# Antibody Fv substitutions against a DUF718 domain-containing protein

The target is a DUF718 domain-containing protein from Alphaproteobacteria.

Target sequence: MAGFISTVRFLVKEECVDEFIRMHNSPDGINQKGIGIKQYMTQTGDRTFTWIGLFESEDQIAGLRPHLVGELDKIRDLLDEISSEVGLTDPASGPVIWTS

Starting Fv, numbered sequentially along each chain: VH: QVQLVESGPGLVQPSQSLSITCTVSGFPLSKHLIHWVRQSPGKGLEWLGVIFAHGSTDYNAAFISRLSITKDNSKSQVFFKMNSLQPNDTAVYYCDRGRSSKDKAAYWGQGTLVTVSA VL: DVLMTQSPLSLPVSLGDQASISCRSSQTVPNRLGNYQLEWYLQKPGQSPKLLIYKASNRAYGVPDRFSGSGSGTDFTLKISRVEAEDLGVYYCFQNDPTAFTFGGGTKLEIK

In silico complex, binder last:
Amino acid sequence: MAGFISTVRFLVKEECVDEFIRMHNSPDGINQKGIGIKQYMTQTGDRTFTWIGLFESEDQIAGLRPHLVGELDKIRDLLDEISSEVGLTDPASGPVIWTS
Amino acid sequence: QVQLVESGPGLVQPSQSLSITCTVSGFPLSKHLIHWVRQSPGKGLEWLGVIFAHGSTDYNAAFISRLSITKDNSKSQVFFKMNSLQPNDTAVYYCDRGRSSKDKAAYWGQGTLVTVSA
Amino acid sequence: DVLMTQSPLSLPVSLGDQASISCRSSQTVPNRLGNYQLEWYLQKPGQSPKLLIYKASNRAYGVPDRFSGSGSGTDFTLKISRVEAEDLGVYYCFQNDPTAFTFGGGTKLEIK
Repeated sequence: MAGFISTVRFLVKEECVDEFIRMHNSPDGINQKGIGIKQYMTQTGDRTFTWIGLFESEDQIAGLRPHLVGELDKIRDLLDEISSEVGLTDPASGPVIWTS
Repeated sequence: QVQLVESGPGLVQPSQSLSITCTVSGFPLSKHLIHWVRQSPGKGLEWLGVIFAHGSTDYNAAFISRLSITKDNSKSQVFFKMNSLQPNDTAVYYCDRGRSSKDKAAYWGQGTLVTVSA
Repeated sequence: DVLMTQSPLSLPVSLGDQASISCRSSQTVPNRLGNYQLEWYLQKPGQSPKLLIYKASNRAYGVPDRFSGSGSGTDFTLKISRVEAEDLGVYYCFQNDPTAFTFGGGTKLEIK
């Protein structure tokens, strides 16, 4: 049961949307190795995507961060900056305050 | 203005390799993916593979063991190589600029006939 | 593995007839933001394929309005309201999505 959720928003280069989708749907692609969490990648607009990770706790994120950054490194070249202040990624995270 | 032209050997002996160059103009290869498609007698259009704008590739599973697609963005050229040709590989081979979600048109080369002698 | 099956394989018509061509996928065609990733091409003899319809129902640049595409899920249809001589040739559906790029087997539109 998730006690902590993390999200990351991406703006994918227009020419790279298909490649981004392919990488998340390939057996040898991004986020395919099991690390003990449930993950989602969702498309929210033509070039906008959100990663969602379900964690037991904030401590679990800290332990997994080197792996998660390593997976992100594989796609950095496919991304546009969201803005000069935000950069390539727009993370948000927090404790779960309600579940059904 | 957008143009793709395939250049291939015409005739190939059995068991030899096929090399085709797709030369493009009117757009940068760094911004567009390129598909390879063939058409042989008794079959329709057959998708063979793609090279994406950033340079990764994907192949039809039936061809993955003998097909390689590479490119040189600075020369505006895509290179198609297929090994171990047999007579049933005789076909017209096309390169085409893949349609992105915003494109309202598709752009295909005229194709090049490759004949594998019996 | 996605299989795109077209029917009929051959469609004989008289000029002025309505024509209807079917494309069926073995798996649900990807729908991205409300758009099915399904295209239709026409290949005339001696020519490269030309795009007619993209995202299942949108006419490509320069395509006359007598061509229309429809469908959802696994079943898609191309209709020609009034066949003209320039419409003769072979029609292909194509799944245009990075999870599976695949052509249908083709439908030949020809004169009775």

All structures, and all judgments of whether binding rises, falls or holds, are computed rather than measured.

## Design 1

Heavy-chain p.Lys31Tyr accompanies light-chain p.Arg32Ala and p.Leu33Lys. In the parent sequence, Lys31 forms a salt bridge with target Glu15, Arg32 contacts target Ile21, and Leu33 meets target Gln43 and Gly45. Predicted affinity decreases sharply. The complex cannot be modelled reliably, so no individual cause emerges.

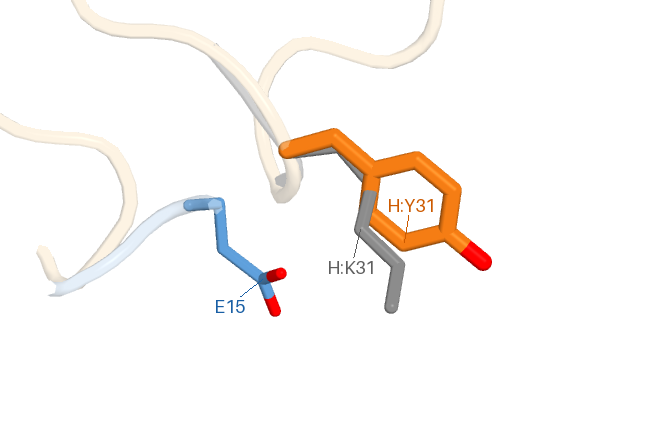
Heavy-chain p.Lys31Tyr overlaid on the parent pose near target Glu15, with old side chains gray, new ones orange and target residues blue. Each close-up shows one of several predicted models, with close polar atoms joined by dashes; a bond that most other predictions lack is treated as absent in the text.

## Design 2

Heavy-chain p.Leu33Met alters a CDR-H1 residue that grazes target Asp18. Predicted affinity is essentially unchanged, and the parent sequence stays. Flexible methionine rests more fully against Asp18, apparently to little benefit.

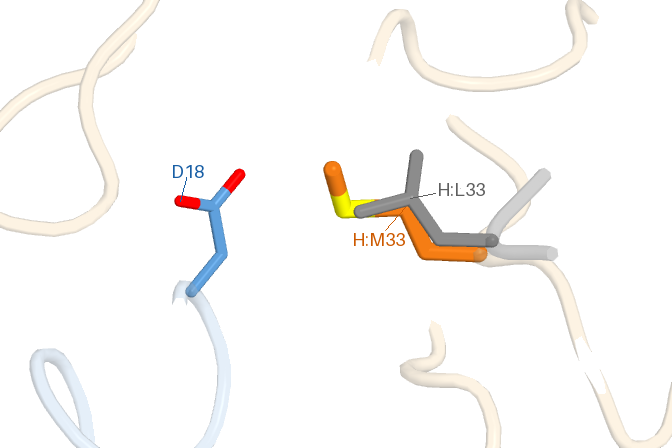
Heavy-chain p.Leu33Met beside target Asp18.

## Design 3

Heavy-chain p.Phe52Tyr and p.Asp58Leu join light-chain p.Arg32Lys. Phe52 lies against target Asp18, Glu19 and Arg22, Asp58 pairs with Arg22, and light-chain Arg32 touches target Ile21. The modelled interface deteriorates severely. Although two substitutions are conservative, no dependable pose remains to explain the loss.

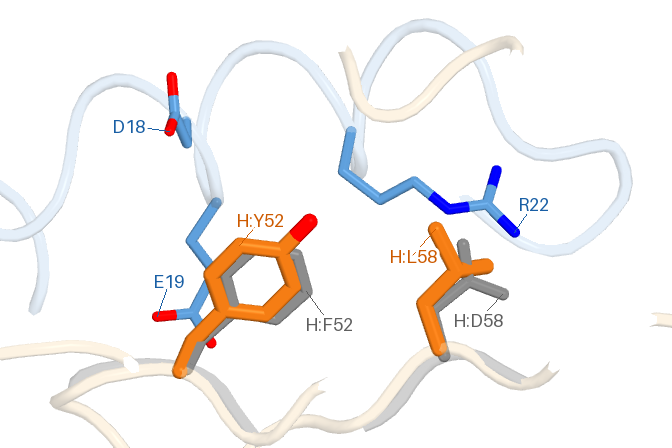
Heavy-chain p.Phe52Tyr and p.Asp58Leu overlaid on the parent pose, with target Asp18, Glu19 and Arg22.

## Design 4

Heavy-chain p.His54Arg replaces a CDR-H2 residue that contacts target Asp77 and Leu78 and makes a backbone hydrogen bond with Glu19. Predicted affinity increases, and this becomes the parent sequence. Arginine keeps Leu78, reaches Cys16 and forms salt bridges with Glu19 and Asp77, although heavy-chain Ser56 loses its backbone bond to Glu19. A longer, positive side chain probably suits this acidic patch.

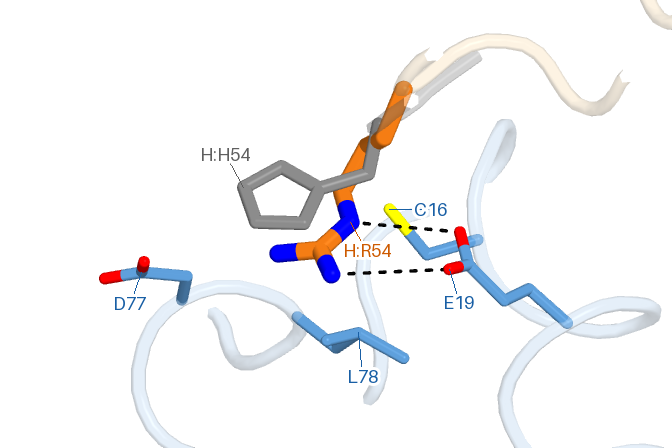
Heavy-chain p.His54Arg with target Cys16, Glu19, Asp77 and Leu78.

## Design 5

Heavy-chain p.Leu33Ala and p.Lys102Ser are combined with light-chain p.Gln37Tyr. Leu33 contacts target Asp18, Lys102 in CDR-H3 pairs with target Glu14, and Gln37 has no stable partner on the target. Predicted affinity decreases. Ala33 loses Asp18, Ser102 offers Glu14 only a hydrogen bond, and Tyr37 makes no lasting contact. Heavy-chain Arg54 also loses its Glu19 salt bridge. Reduced packing and charge pairing may both contribute.

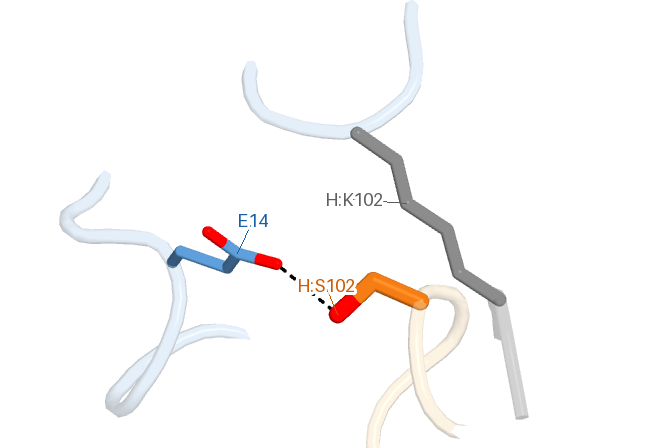
Heavy-chain p.Lys102Ser beside target Glu14.

## Design 6

Heavy-chain p.Lys31Arg is paired with light-chain p.Pro98Asp. Lys31 bridges to target Glu15, while Pro98 in CDR-L3 sits against target Asp18, Ile21 and Arg22. A large decrease in predicted affinity follows. The pose is uncertain; an aspartate near Asp18 could be repulsive, but its effect is not isolated.

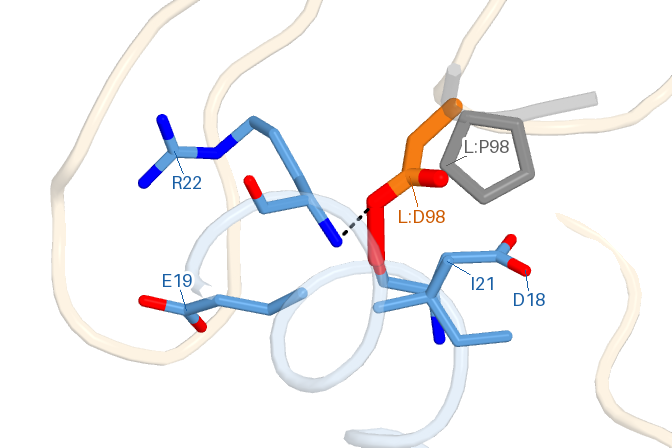
Light-chain p.Pro98Asp with target Asp18, Glu19, Ile21 and Arg22.

## Design 7

The heavy chain receives p.Ser30Thr, p.Ser56Phe and p.Ser101Asn. Ser30 brushes target Glu15, Ser56 hydrogen-bonds to target Glu19, and Ser101 lacks a steady contact. The modelled interface improves, and all three substitutions enter the parent sequence.

Phe56 makes a backbone bond with Glu19 and spreads across target Glu19, Arg22, Met23, Ser26, Asp28 and Gly29. Thr30 and Asn101 only skim target Glu15 and Asp46, respectively. Heavy-chain Arg54 shifts its salt bridge from Glu19 to Glu15, which heavy-chain Lys31 no longer pairs with, and approaches the like-charged target Lys13. Surface buried by the aromatic ring is a plausible explanation, though untested alone.

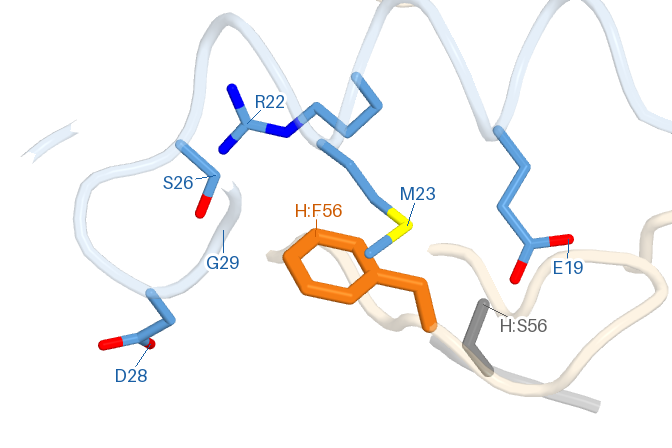
Heavy-chain p.Ser56Phe with target Glu19, Arg22, Met23, Ser26, Asp28 and Gly29.

## Design 8

Heavy-chain p.Arg54Gly and p.Phe56Ser alter the residue reaching target Glu15, Cys16, Asp77 and Leu78 and the ring covering the surface from Glu19 to Gly29. Predicted affinity decreases. Both positions now engage only Glu19, and heavy-chain Gly55 loses its backbone bond to that residue. Heavy-chain Lys31 regains its Glu15 salt bridge, which seemingly cannot offset the lost side chains.

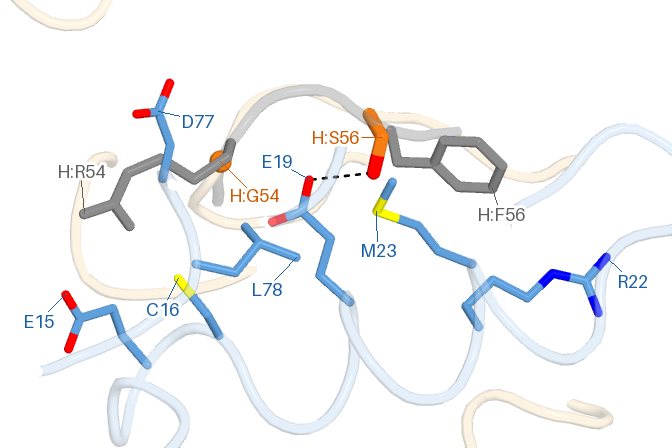
Heavy-chain p.Phe56Ser and p.Arg54Gly with target Glu15, Cys16, Glu19, Arg22, Met23, Asp77 and Leu78.

## Design 9

Light-chain p.Pro30Ala changes a CDR-L1 residue with no persistent target contact. Predicted affinity holds steady, and the substitution is not retained. Alanine also stays clear of the target, and a new hydrogen bond between heavy-chain Asp58 and target Ser26 brings no evident gain.

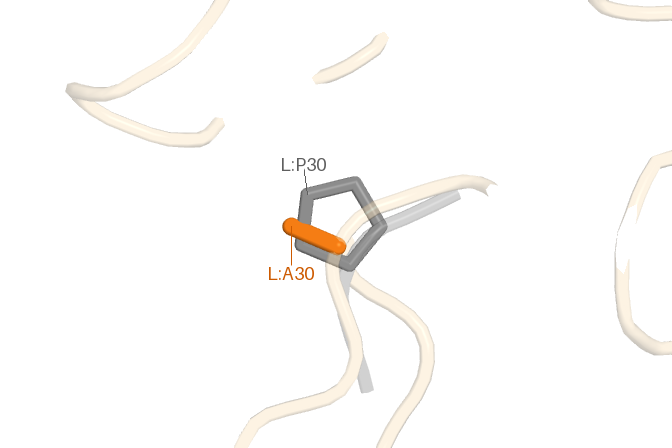
Light-chain p.Pro30Ala, with no target residue near enough to draw.

## Design 10

Heavy-chain p.Phe56Tyr comes with light-chain p.Arg32Met. Phe56 extends to target Asp28 and Gly29, while Arg32 touches target Ile21 and hydrogen-bonds to Gln43. The modelled interface deteriorates markedly. Tyr56 gains a hydrogen bond to target Ser26 but loses Asp28 and Gly29; Met32 merely rests against Gln43. Either the added hydroxyl or the missing arginine could be responsible.

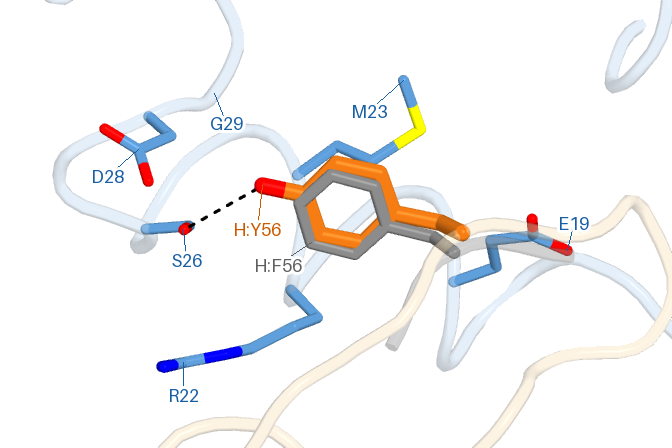
Heavy-chain p.Phe56Tyr with target Glu19, Arg22, Met23, Ser26, Asp28 and Gly29.

## Design 11

Heavy-chain p.Leu33Met returns alongside heavy-chain p.Asp58Ala. Leu33 lightly touches target Asp18, and Asp58 forms a salt bridge with target Arg22. Predicted affinity increases, making this the parent sequence. Met33 sits against Asp18, and Ala58 contacts Arg22 without charge pairing. The neutral result of design 2 points toward Ala58, but the background has since changed, and the contacts do not explain why losing a salt bridge would help.

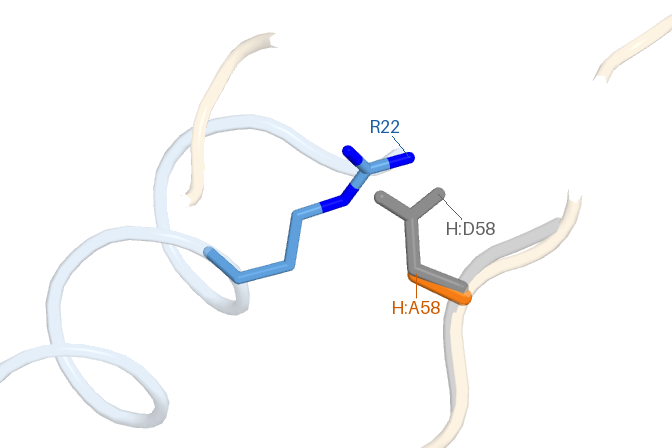
Heavy-chain p.Asp58Ala beside target Arg22.

## Design 12

Heavy-chain p.Ala53Leu and p.Ala58Ile accompany light-chain p.Arg32Phe. Ala53 grazes target Glu15 and Glu19, Ala58 contacts target Arg22, and Arg32 meets target Ile21. Predicted affinity decreases steeply. No trustworthy pose is obtained, leaving crowding by the bulkier hydrophobic residues a conjecture.

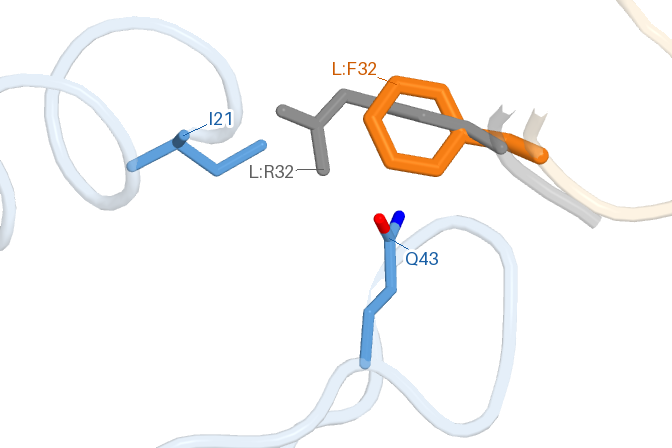
Light-chain p.Arg32Phe overlaid on the parent pose, with target Ile21 and Gln43.

## Design 13

Heavy-chain p.Gly55Asp and p.Arg99Ala join light-chain p.Pro98Phe. Gly55 makes a backbone bond with target Glu19, Arg99 brushes target Asp18, and Pro98 lies against target Asp18, Ile21 and Arg22. The modelled interface deteriorates greatly. Asp55 keeps the backbone bond, but Ala99 loses contact. Phe98 touches Ile21 and target Asn25, holding Arg22 only through an existing backbone bond. Lost packing around Asp18 and added negative charge near Glu19 are both possible causes.

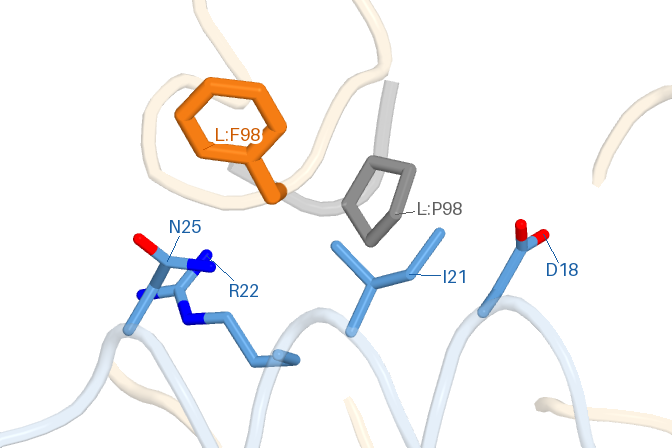
Light-chain p.Pro98Phe with target Asp18, Ile21, Arg22 and Asn25.

## Design 14

Heavy-chain p.Arg54Lys replaces the arginine that bridges to target Glu15 and Asp77 and touches Cys16 and Leu78. Predicted affinity barely moves, so arginine stays. Lysine contacts Cys16, Glu19, Asp77 and Leu78 without either salt bridge, suggesting that length and overall charge matter more than particular ion pairs.

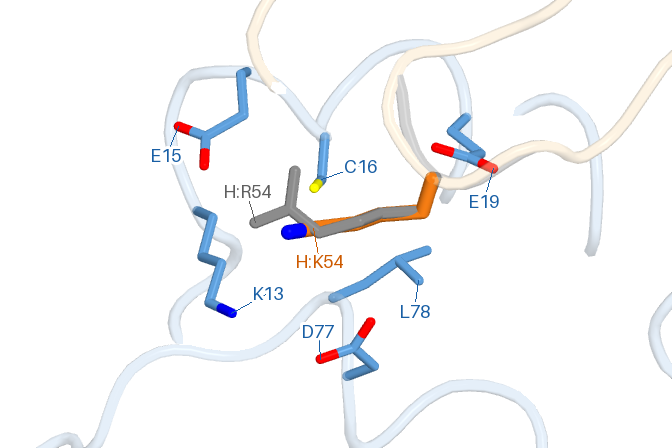
Heavy-chain p.Arg54Lys with target Lys13, Glu15, Cys16, Glu19, Asp77 and Leu78.

## Design 15

Heavy-chain p.Arg54Lys is now combined with heavy-chain p.Lys102Arg. Arg54 pairs with target Glu15 and Asp77, and Lys102 with target Glu14. The modelled interface is comparable, and the parent sequence stands. Lys54 keeps target Cys16 and Leu78 but not Asp77, while Arg102 preserves the Glu14 salt bridge. Either basic residue appears acceptable at both positions.

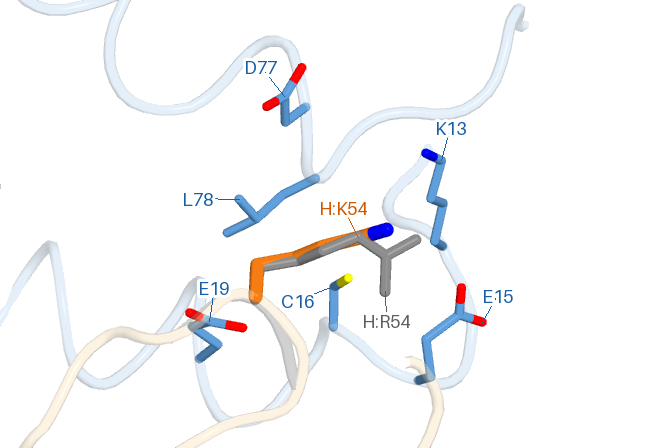
Heavy-chain p.Arg54Lys with target Lys13, Glu15, Cys16, Glu19, Asp77 and Leu78.

## Design 16

Heavy-chain p.Arg54His and p.Gly55Arg accompany light-chain p.Pro98Trp. Arg54 spans target Glu15, Cys16, Asp77 and Leu78, Gly55 bonds to target Glu19 through the backbone, and Pro98 contacts target Asp18, Ile21 and Arg22. Predicted affinity decreases substantially. His54 loses Glu15, Cys16 and the salt bridges, Arg55 adds no contact, and Trp98 behaves like the earlier phenylalanine. A new salt bridge between light-chain Arg32 and Asp18 apparently cannot compensate.

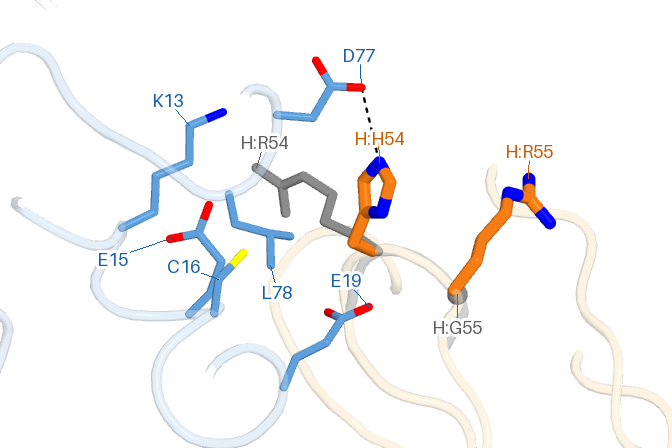
Heavy-chain p.Arg54His and p.Gly55Arg with target Lys13, Glu15, Cys16, Glu19, Asp77 and Leu78.

## Final sequence and target preferences

Design 11 is the best overall, with a confidently modelled interface and predicted affinity far above the start. It carries heavy-chain p.Ser30Thr, p.Leu33Met, p.His54Arg, p.Ser56Phe, p.Asp58Ala and p.Ser101Asn.

Final Fv: VH: QVQLVESGPGLVQPSQSLSITCTVSGFPLTKHMIHWVRQSPGKGLEWLGVIFARGFTAYNAAFISRLSITKDNSKSQVFFKMNSLQPNDTAVYYCDRGRSNKDKAAYWGQGTLVTVSA VL: DVLMTQSPLSLPVSLGDQASISCRSSQTVPNRLGNYQLEWYLQKPGQSPKLLIYKASNRAYGVPDRFSGSGSGTDFTLKISRVEAEDLGVYYCFQNDPTAFTFGGGTKLEIK

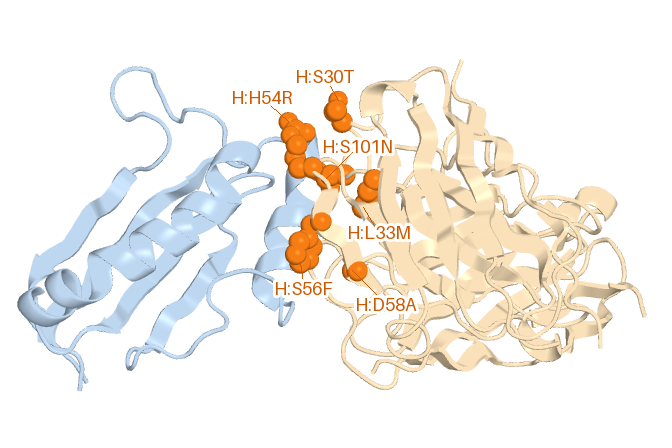
The final complex, with the target pale blue, the binder pale orange and substituted side chains as orange spheres.

The predictions favor an interface centered on CDR-H2 against the target helix bearing Glu15, Asp18, Glu19 and Arg22. On the heavy chain, they favor arginine or lysine at 54, reaching toward target Asp77 and Leu78, and a basic residue at 102 facing target Glu14. Phe56 across target Met23, small Ala58 beside Arg22, and Met33 or Leu33 at Asp18 are also supported, though Phe56 and Ala58 were never tested alone.

The predictions also favor keeping light-chain Arg32 and Pro98 against target Ile21, along with heavy-chain Lys31, Phe52, Ala53 and Gly55. Every design replacing any of these fares far worse, although always with accompanying substitutions. On similarly combined evidence, the changes to avoid are shortening heavy-chain 54, 56 or 102 and placing bulky or acidic residues at light-chain 98.